The site on this LOB domain-containing protein poses a problem of mixed chemistry. Its helices and loops set methionine, leucine and tyrosine side chains among glutamates, arginines and threonines, so a binder has to cover nonpolar surface while leaving the nearby polar groups with partners.

Target sequence: MNDAGARGKCATCKYQRKRCQENCPLAQFFPSNKFEDFQNVSRLYKVSTIIEMLNTVADNEKMAKMVETLILEAKIRSENPVYGSIAIQNKLKLQIEETMKEIDLVRKTTDYFKEL

Starting design, a 79-residue minibinder: LTLEDLLKFSPEEMAEFLLGDSDEDIEEIASSVSSSESAKAIIRRGRKKARALKDSGGELTPEAVSKIFTMILILLRAQ

This is the structural model for those sequences.
């Protein structure tokens, strides 16, 4: 589950500057070697919110999947602070729309010259 | 309306979804997830958070909207 010994704290408790208790709900998912990952996640959600999210997912396998998604989303959001992965998809949508406009212009220009 | 459709939402569409009252949207999205009742609860909880923020006089900024919407997506994907 977690450790309270000499090696000590999970990333969450290190961040909060607290003693890591044996029943720490986050120690499994944010061991000390994931400190940067936890820092990113903490910018997005409070520790209490992260715990609520864990409690919403029923079992340990789903908790692990949720945490992997959360870490990825938090990392992406450090580069796109308002929208994260949604911002990437919106950016791709805009690029597609711009490309389609360019294609349409070329087609209209080609059609014009064909009529000459 | 599907989970993949939510990924394409603009900031305006996110806010409209979060402040909406339509259970039909909830049921459509939940039908594509294996744990339908959990999915409905997740979406309703996110909507409740958005309304509470708006009702408390807090500003429903694009960042706040995005955070609530992203929480819903993360939880739905975990289902």

All structures and binding outcomes here are predictions from computed models of the interface, not measurements. Substitutions are always in the binder, and each variant is compared with the working design, the best one up to that point.

The first variant is R45H/I74W. Binder R45, in helix 4, forms a salt bridge with target E52 and a hydrogen bond to T56, while I74, in helix 5, lies against the target's M53, T69, L70 and E73. Owing to the pair, the modelled complex weakens sharply, and no reliable pose emerges. Histidine is shorter than arginine and mostly neutral, and tryptophan may be too bulky for its site; either could be responsible.

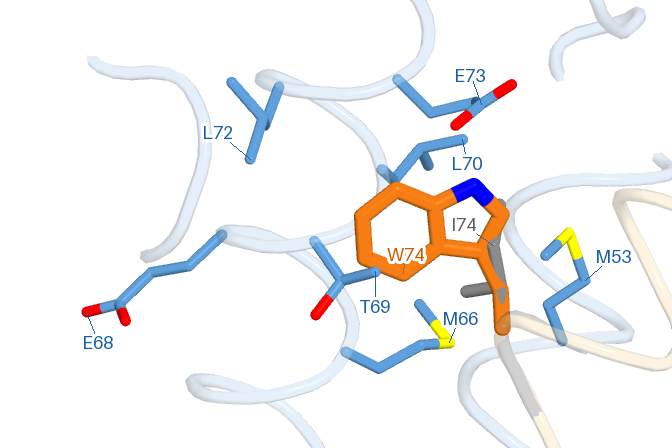
I74W laid onto the earlier pose near target M53, T69, L70 and E73, with the old side chain gray, the new one orange and target residues blue. The close-ups each come from a single predicted structure, whose polar contacts are dashed; a bond that most other predictions lack is treated as absent in the text.

F9D/S66L changes a loop residue whose backbone hydrogen-bonds to target N90, and a helix 5 serine that bonds to target R77 and the V82 backbone while touching Y83. The variant brings a large loss of predicted affinity, with no dependable placement. Leucine cannot make the hydroxyl's bonds, though trading a phenyl ring for a charge at position 9 may also matter.

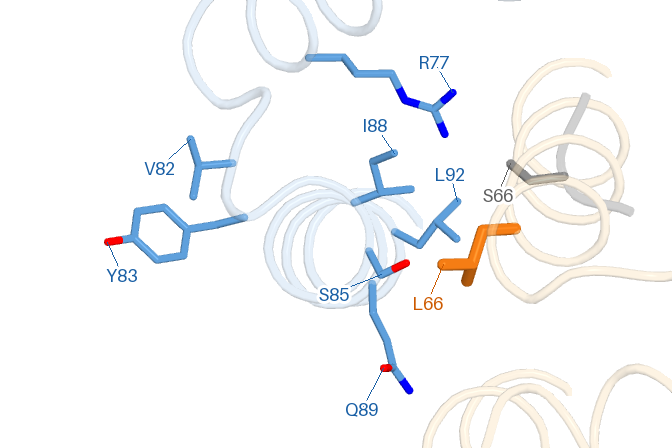
S66L beside target R77, V82 and Y83.

In P62V/F69M, both old residues belong to helix 5, the proline resting on target Y83 and the phenylalanine on target I86. With these substitutions, binding would probably be compromised. Neither new side chain keeps a steady contact, and binder P11 loses Y83 while S66 loses its bond to the V82 backbone. The two rings may help seat this end of the interface.

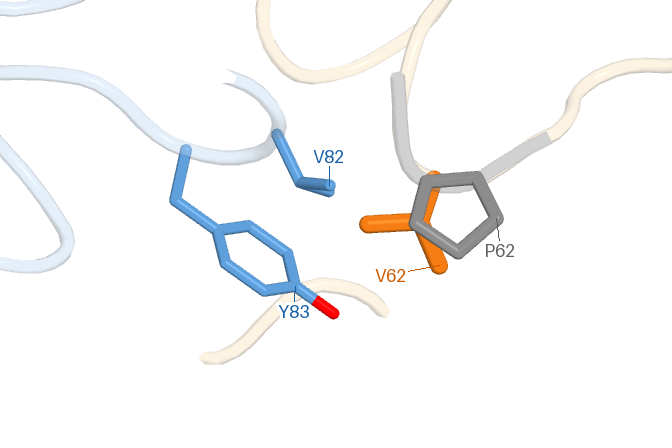
P62V beside target V82 and Y83.

I42E/E63G replaces a helix 4 isoleucine lying against target T56 and a helix 5 glutamate that grazes target P81 and V82. The two changes greatly weaken the predicted complex, leaving its arrangement uncertain. A carboxylate is costly to bury and glycine tends to loosen a helix, so both are plausible causes.

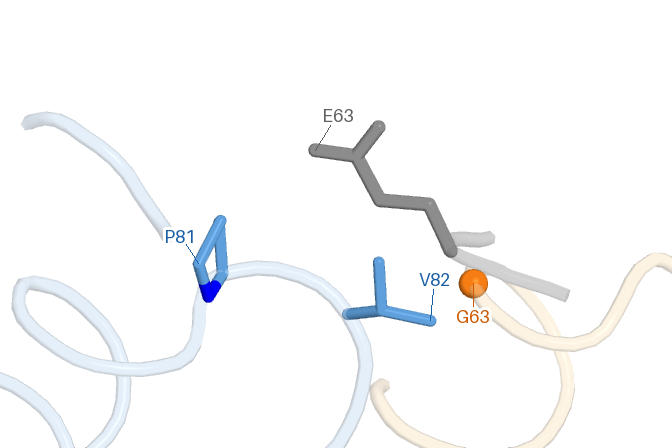
E63G beside target P81 and V82.

V33T/L75I pairs a loop valine that has no stable target contact with a helix 5 leucine that sits on target M53 and T56. The result is a gain in predicted affinity, and this becomes the working design. I75 keeps both partners, T33 brushes target T56, and binder Q79 gains a backbone hydrogen bond to target K62, although R45 gives up its bond to T56. A subtle reseating around T56 may explain the gain, which cannot be assigned to either substitution alone.

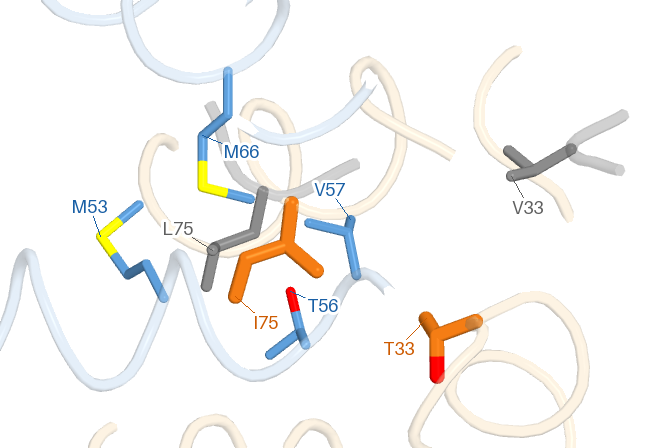
L75I and V33T with target M53, T56, V57 and M66.

S34T/I74V adds a methyl group to a loop serine lying on target V57 and A58, and takes one from the isoleucine that now touches target M53, T69 and L70. Binding would probably be severely impaired. T34 has no lasting contact, whereas V74 retains all three neighbours. The branched threonine may disturb the loop, or valine may fill its space less completely.

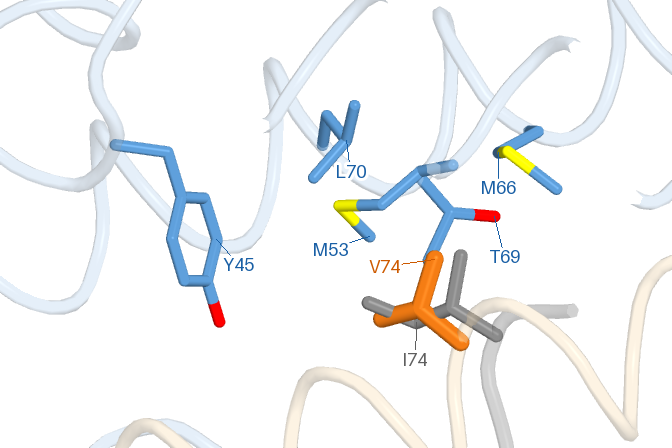
I74V among target M53, T69 and L70.

S66A removes only the hydroxyl of a serine that, in the working design, hydrogen-bonds to target R77. This one change weakens the modelled complex considerably. Alanine makes only glancing contact with R77. Since it suits a helix well and adds no bulk, the missing hydrogen bond is the likely cause, which would also fit the earlier result with leucine.

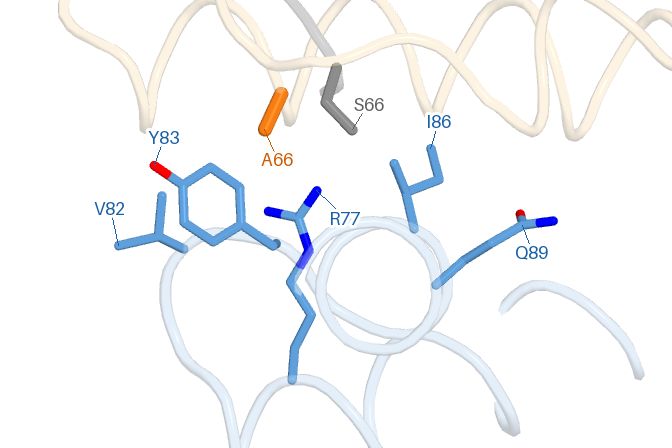
S66A with target R77, V82 and Y83.

M71K alters a helix 5 methionine that packs against target Y45 and M53 and has a backbone hydrogen bond with Y45. Predicted affinity falls. Yet lysine keeps those contacts, reaches target T49 and forms a salt bridge with target E52, and binder F9 regains its bond to target N90. The contacts do not explain the loss; one possibility is that stripping water from a charge in this nonpolar patch costs more than the salt bridge repays.

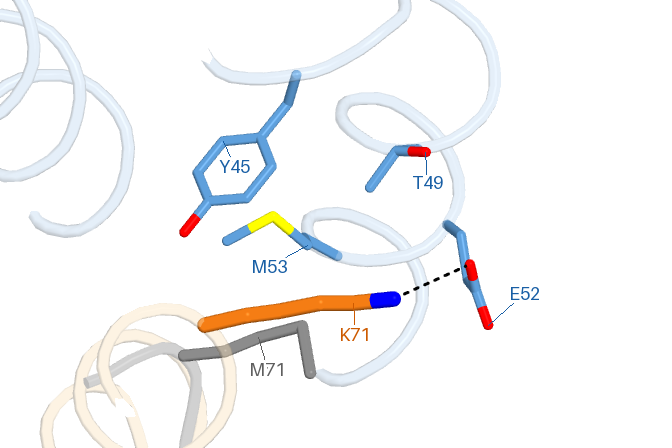
M71K among target Y45, T49, E52 and M53.

T70R replaces a helix 5 threonine that rests against target E73 and hydrogen-bonds to target R77. With arginine here, binding is expected to suffer badly, and the model finds no convincing pose. Although arginine could in principle pair with E73, it probably crowds a space suited to a small residue and puts a positive charge next to R77.

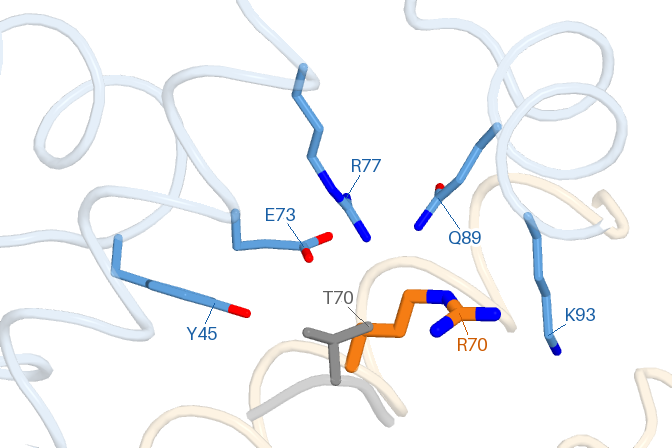
T70R laid onto the earlier pose near target Y45, E73 and R77.

S35N changes a loop serine that touches target T56 and shares a backbone-to-backbone hydrogen bond with it. The substitution strengthens the predicted complex and is carried into the working design, joining V33T/L75I. Asparagine keeps both interactions and adds a hydrogen bond to the backbone of target N55. Its longer amide side chain apparently reaches a partner that serine does not.

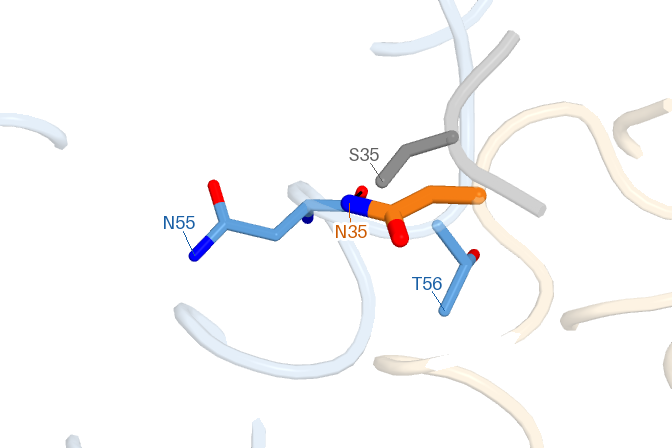
S35N beside target N55 and T56.

E63L/A78L puts leucine near both ends of helix 5, where the glutamate now lies on target P81 and V82 and the alanine on target M66. Predicted affinity drops steeply, and no pose can be trusted. Nonpolar neighbours do not guarantee room: leucine may overfill the gap at M66, or the loss of the glutamate may be what counts.

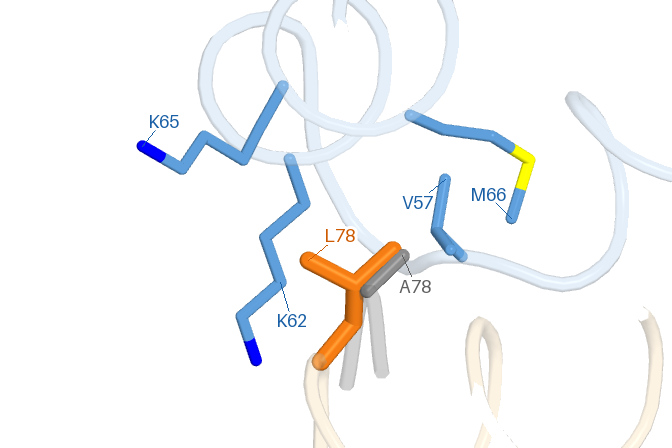
A78L with target V57, K62, K65 and M66.

In K67I/Q79N, the helix 5 lysine lies along target L44 and Y45, with a backbone hydrogen bond to Y45, and the terminal glutamine bonds to target K62 and the T56 backbone. Binding would probably be much poorer, and the binder has no well-defined position. Branched isoleucine may not lie as the flexible lysine does, and asparagine may fall short of T56.

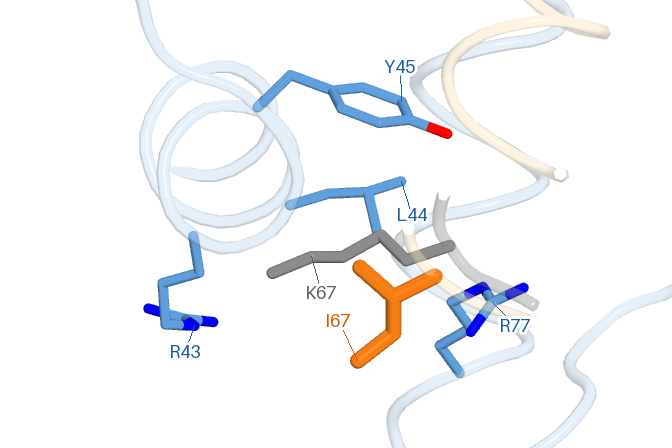
K67I laid onto the earlier pose near target R43, L44 and Y45.

I74L/I75L swaps two isoleucines for their isomer, the first touching target M53, T69, L70 and E73, the second target M53 and T56. The modelled complex weakens greatly and has no reliable geometry. Size and hydrophobicity are unchanged, which points to shape. The starting design docks with L75, so I74L is the stronger suspect, though it is not tested alone.

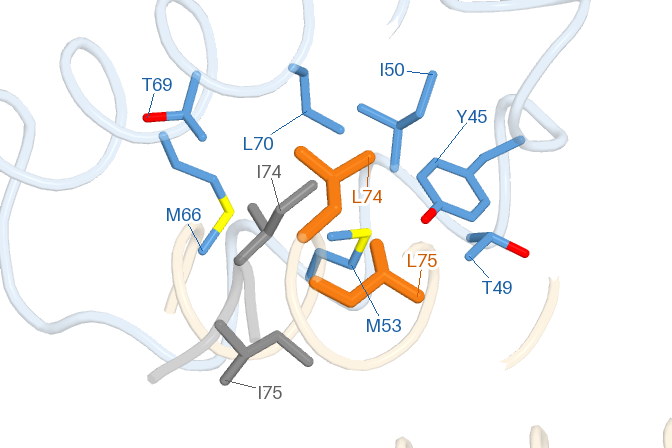
I74L and I75L laid onto the earlier pose near target M53, M66, T69 and L70.

E63R/K67Y reverses the charge that sits against target P81 and V82 and puts a ring in place of the lysine on target L44 and Y45. The predicted loss of affinity is large, again without a credible pose. Both side chains grow and could obstruct the approach of helix 5, but their effects cannot be separated.

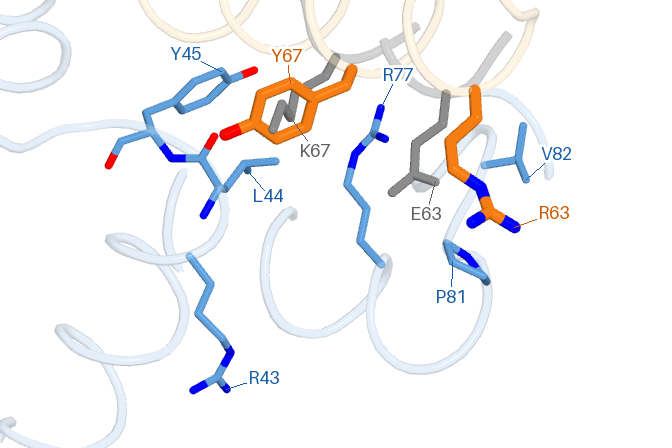
K67Y and E63R laid onto the earlier pose near target L44, Y45, P81 and V82.

M14W/I75S changes a helix 2 methionine resting on target I86 and the isoleucine on target M53 and T56. Binding would probably be reduced. W14 finds no steady partner, and S75 only skims target M53, T56 and M66. Binder S34 leaves target V57 and A58, and N35 loses its bond to N55. New contacts, from binder I42, K49 and S66 to target T56, E52 and R77 respectively, evidently do not make up for the lost packing and loop contacts.

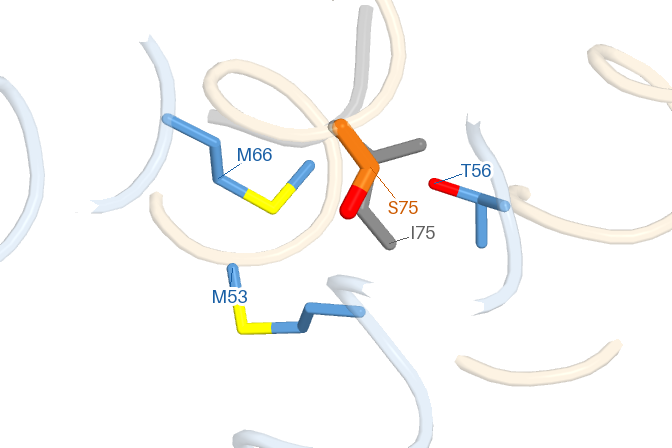
I75S with target M53, T56 and M66.

L73I/I74M combines a helix 5 leucine that currently has no consistent target contact with the isoleucine seated among target M53, T69, L70 and E73. The predicted complex becomes far weaker and cannot be placed with confidence. Flexible methionine may not reproduce the compact fit of isoleucine, while the change at 73 could disturb the binder's own packing.

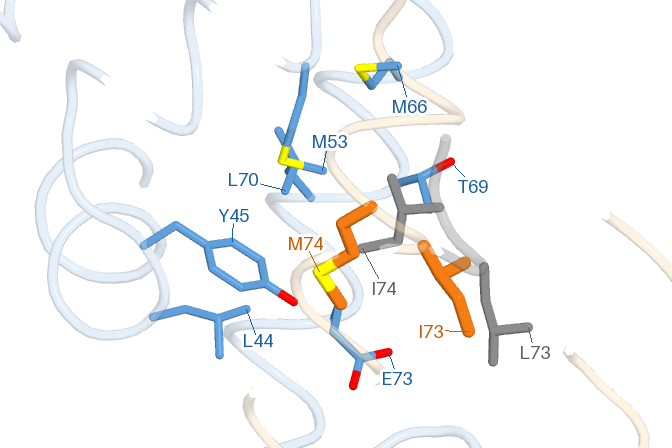
I74M and L73I laid onto the earlier pose near target M53, T69, L70 and E73.

I42N makes polar a helix 4 side chain that now lies against target E52 and M53. Predicted affinity falls a long way. Asparagine holds no steady contact, and the binder's S34 and N35 lose their contacts with target V57, A58 and the N55 backbone. Nonpolar packing at 42 seems to support the neighbouring loop, a reading consistent with the earlier variant containing I42E.

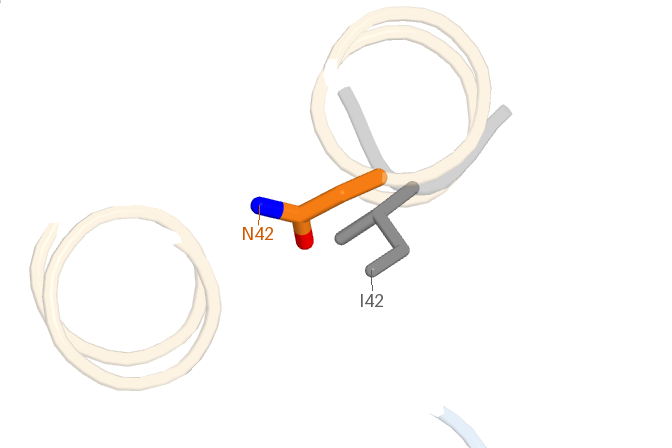
I42N with the old binder laid onto the new pose, and no target residue close enough to be drawn.

A39G removes a methyl group in helix 4 that only just reaches target T56. Without it, binding is expected to be much weaker. Glycine has no stable contact, and the same S34 and N35 interactions disappear. So light a touch hardly accounts for the loss; more likely, glycine destabilizes the helix that positions the loop.

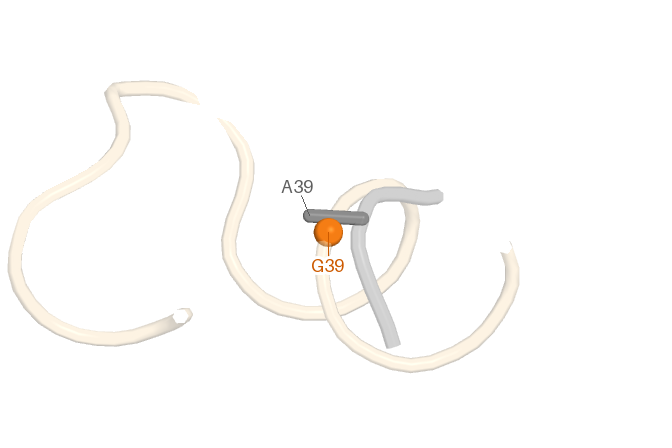
A39G with the old binder laid onto the new pose, and no target residue close enough to be drawn.

The best design overall carries V33T/S35N/L75I. It is predicted to bind far better than the starting design, and its interface is modelled with confidence.

Final sequence: LTLEDLLKFSPEEMAEFLLGDSDEDIEEIASSTSNSESAKAIIRRGRKKARALKDSGGELTPEAVSKIFTMILIILRAQ

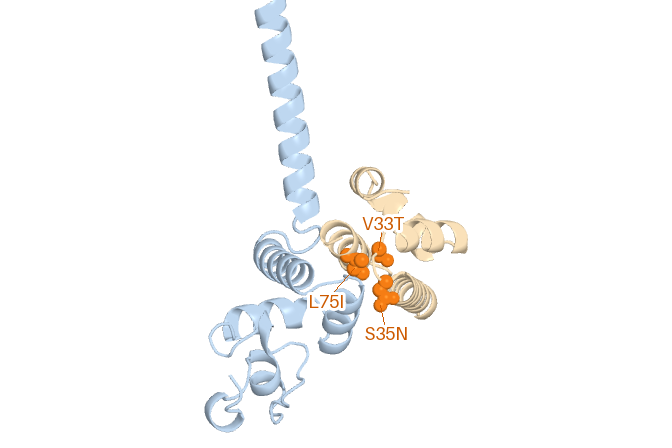
The whole final complex, with the target pale blue, the binder pale orange and the side chains that differ from the start as orange spheres.

For this target, the predictions favor a closely fitted helix 5 with two kinds of side chain. Binder M71, I74 and I75 supply nonpolar surface around target M53, with Y45 on one side and T56 on the other. S66 and T70 supply small hydroxyl-bearing side chains for target R77. Single substitutions support the choices at 66, 70 and 71. The case for I74 and I75, as for keeping P62, E63, K67, A78 and Q79, rests on paired changes and is less certain.

The predictions also favor holding the binder's loop against target N55 through A58, with serine at 34 and an asparagine at 35 that reaches the N55 backbone. Behind that loop, helix 4 does best with a helix-forming alanine at 39 and a nonpolar isoleucine at 42, and R45 pairs with target E52.

The models argue against removing the hydroxyl at 66, placing a long positive side chain at 70 or 71, making 42 polar, or putting glycine at 39. Extra bulk along helix 5 and even conservative replacements of I74 call for caution. The predicted gains come from small adjustments near target T56 that preserve the existing packing.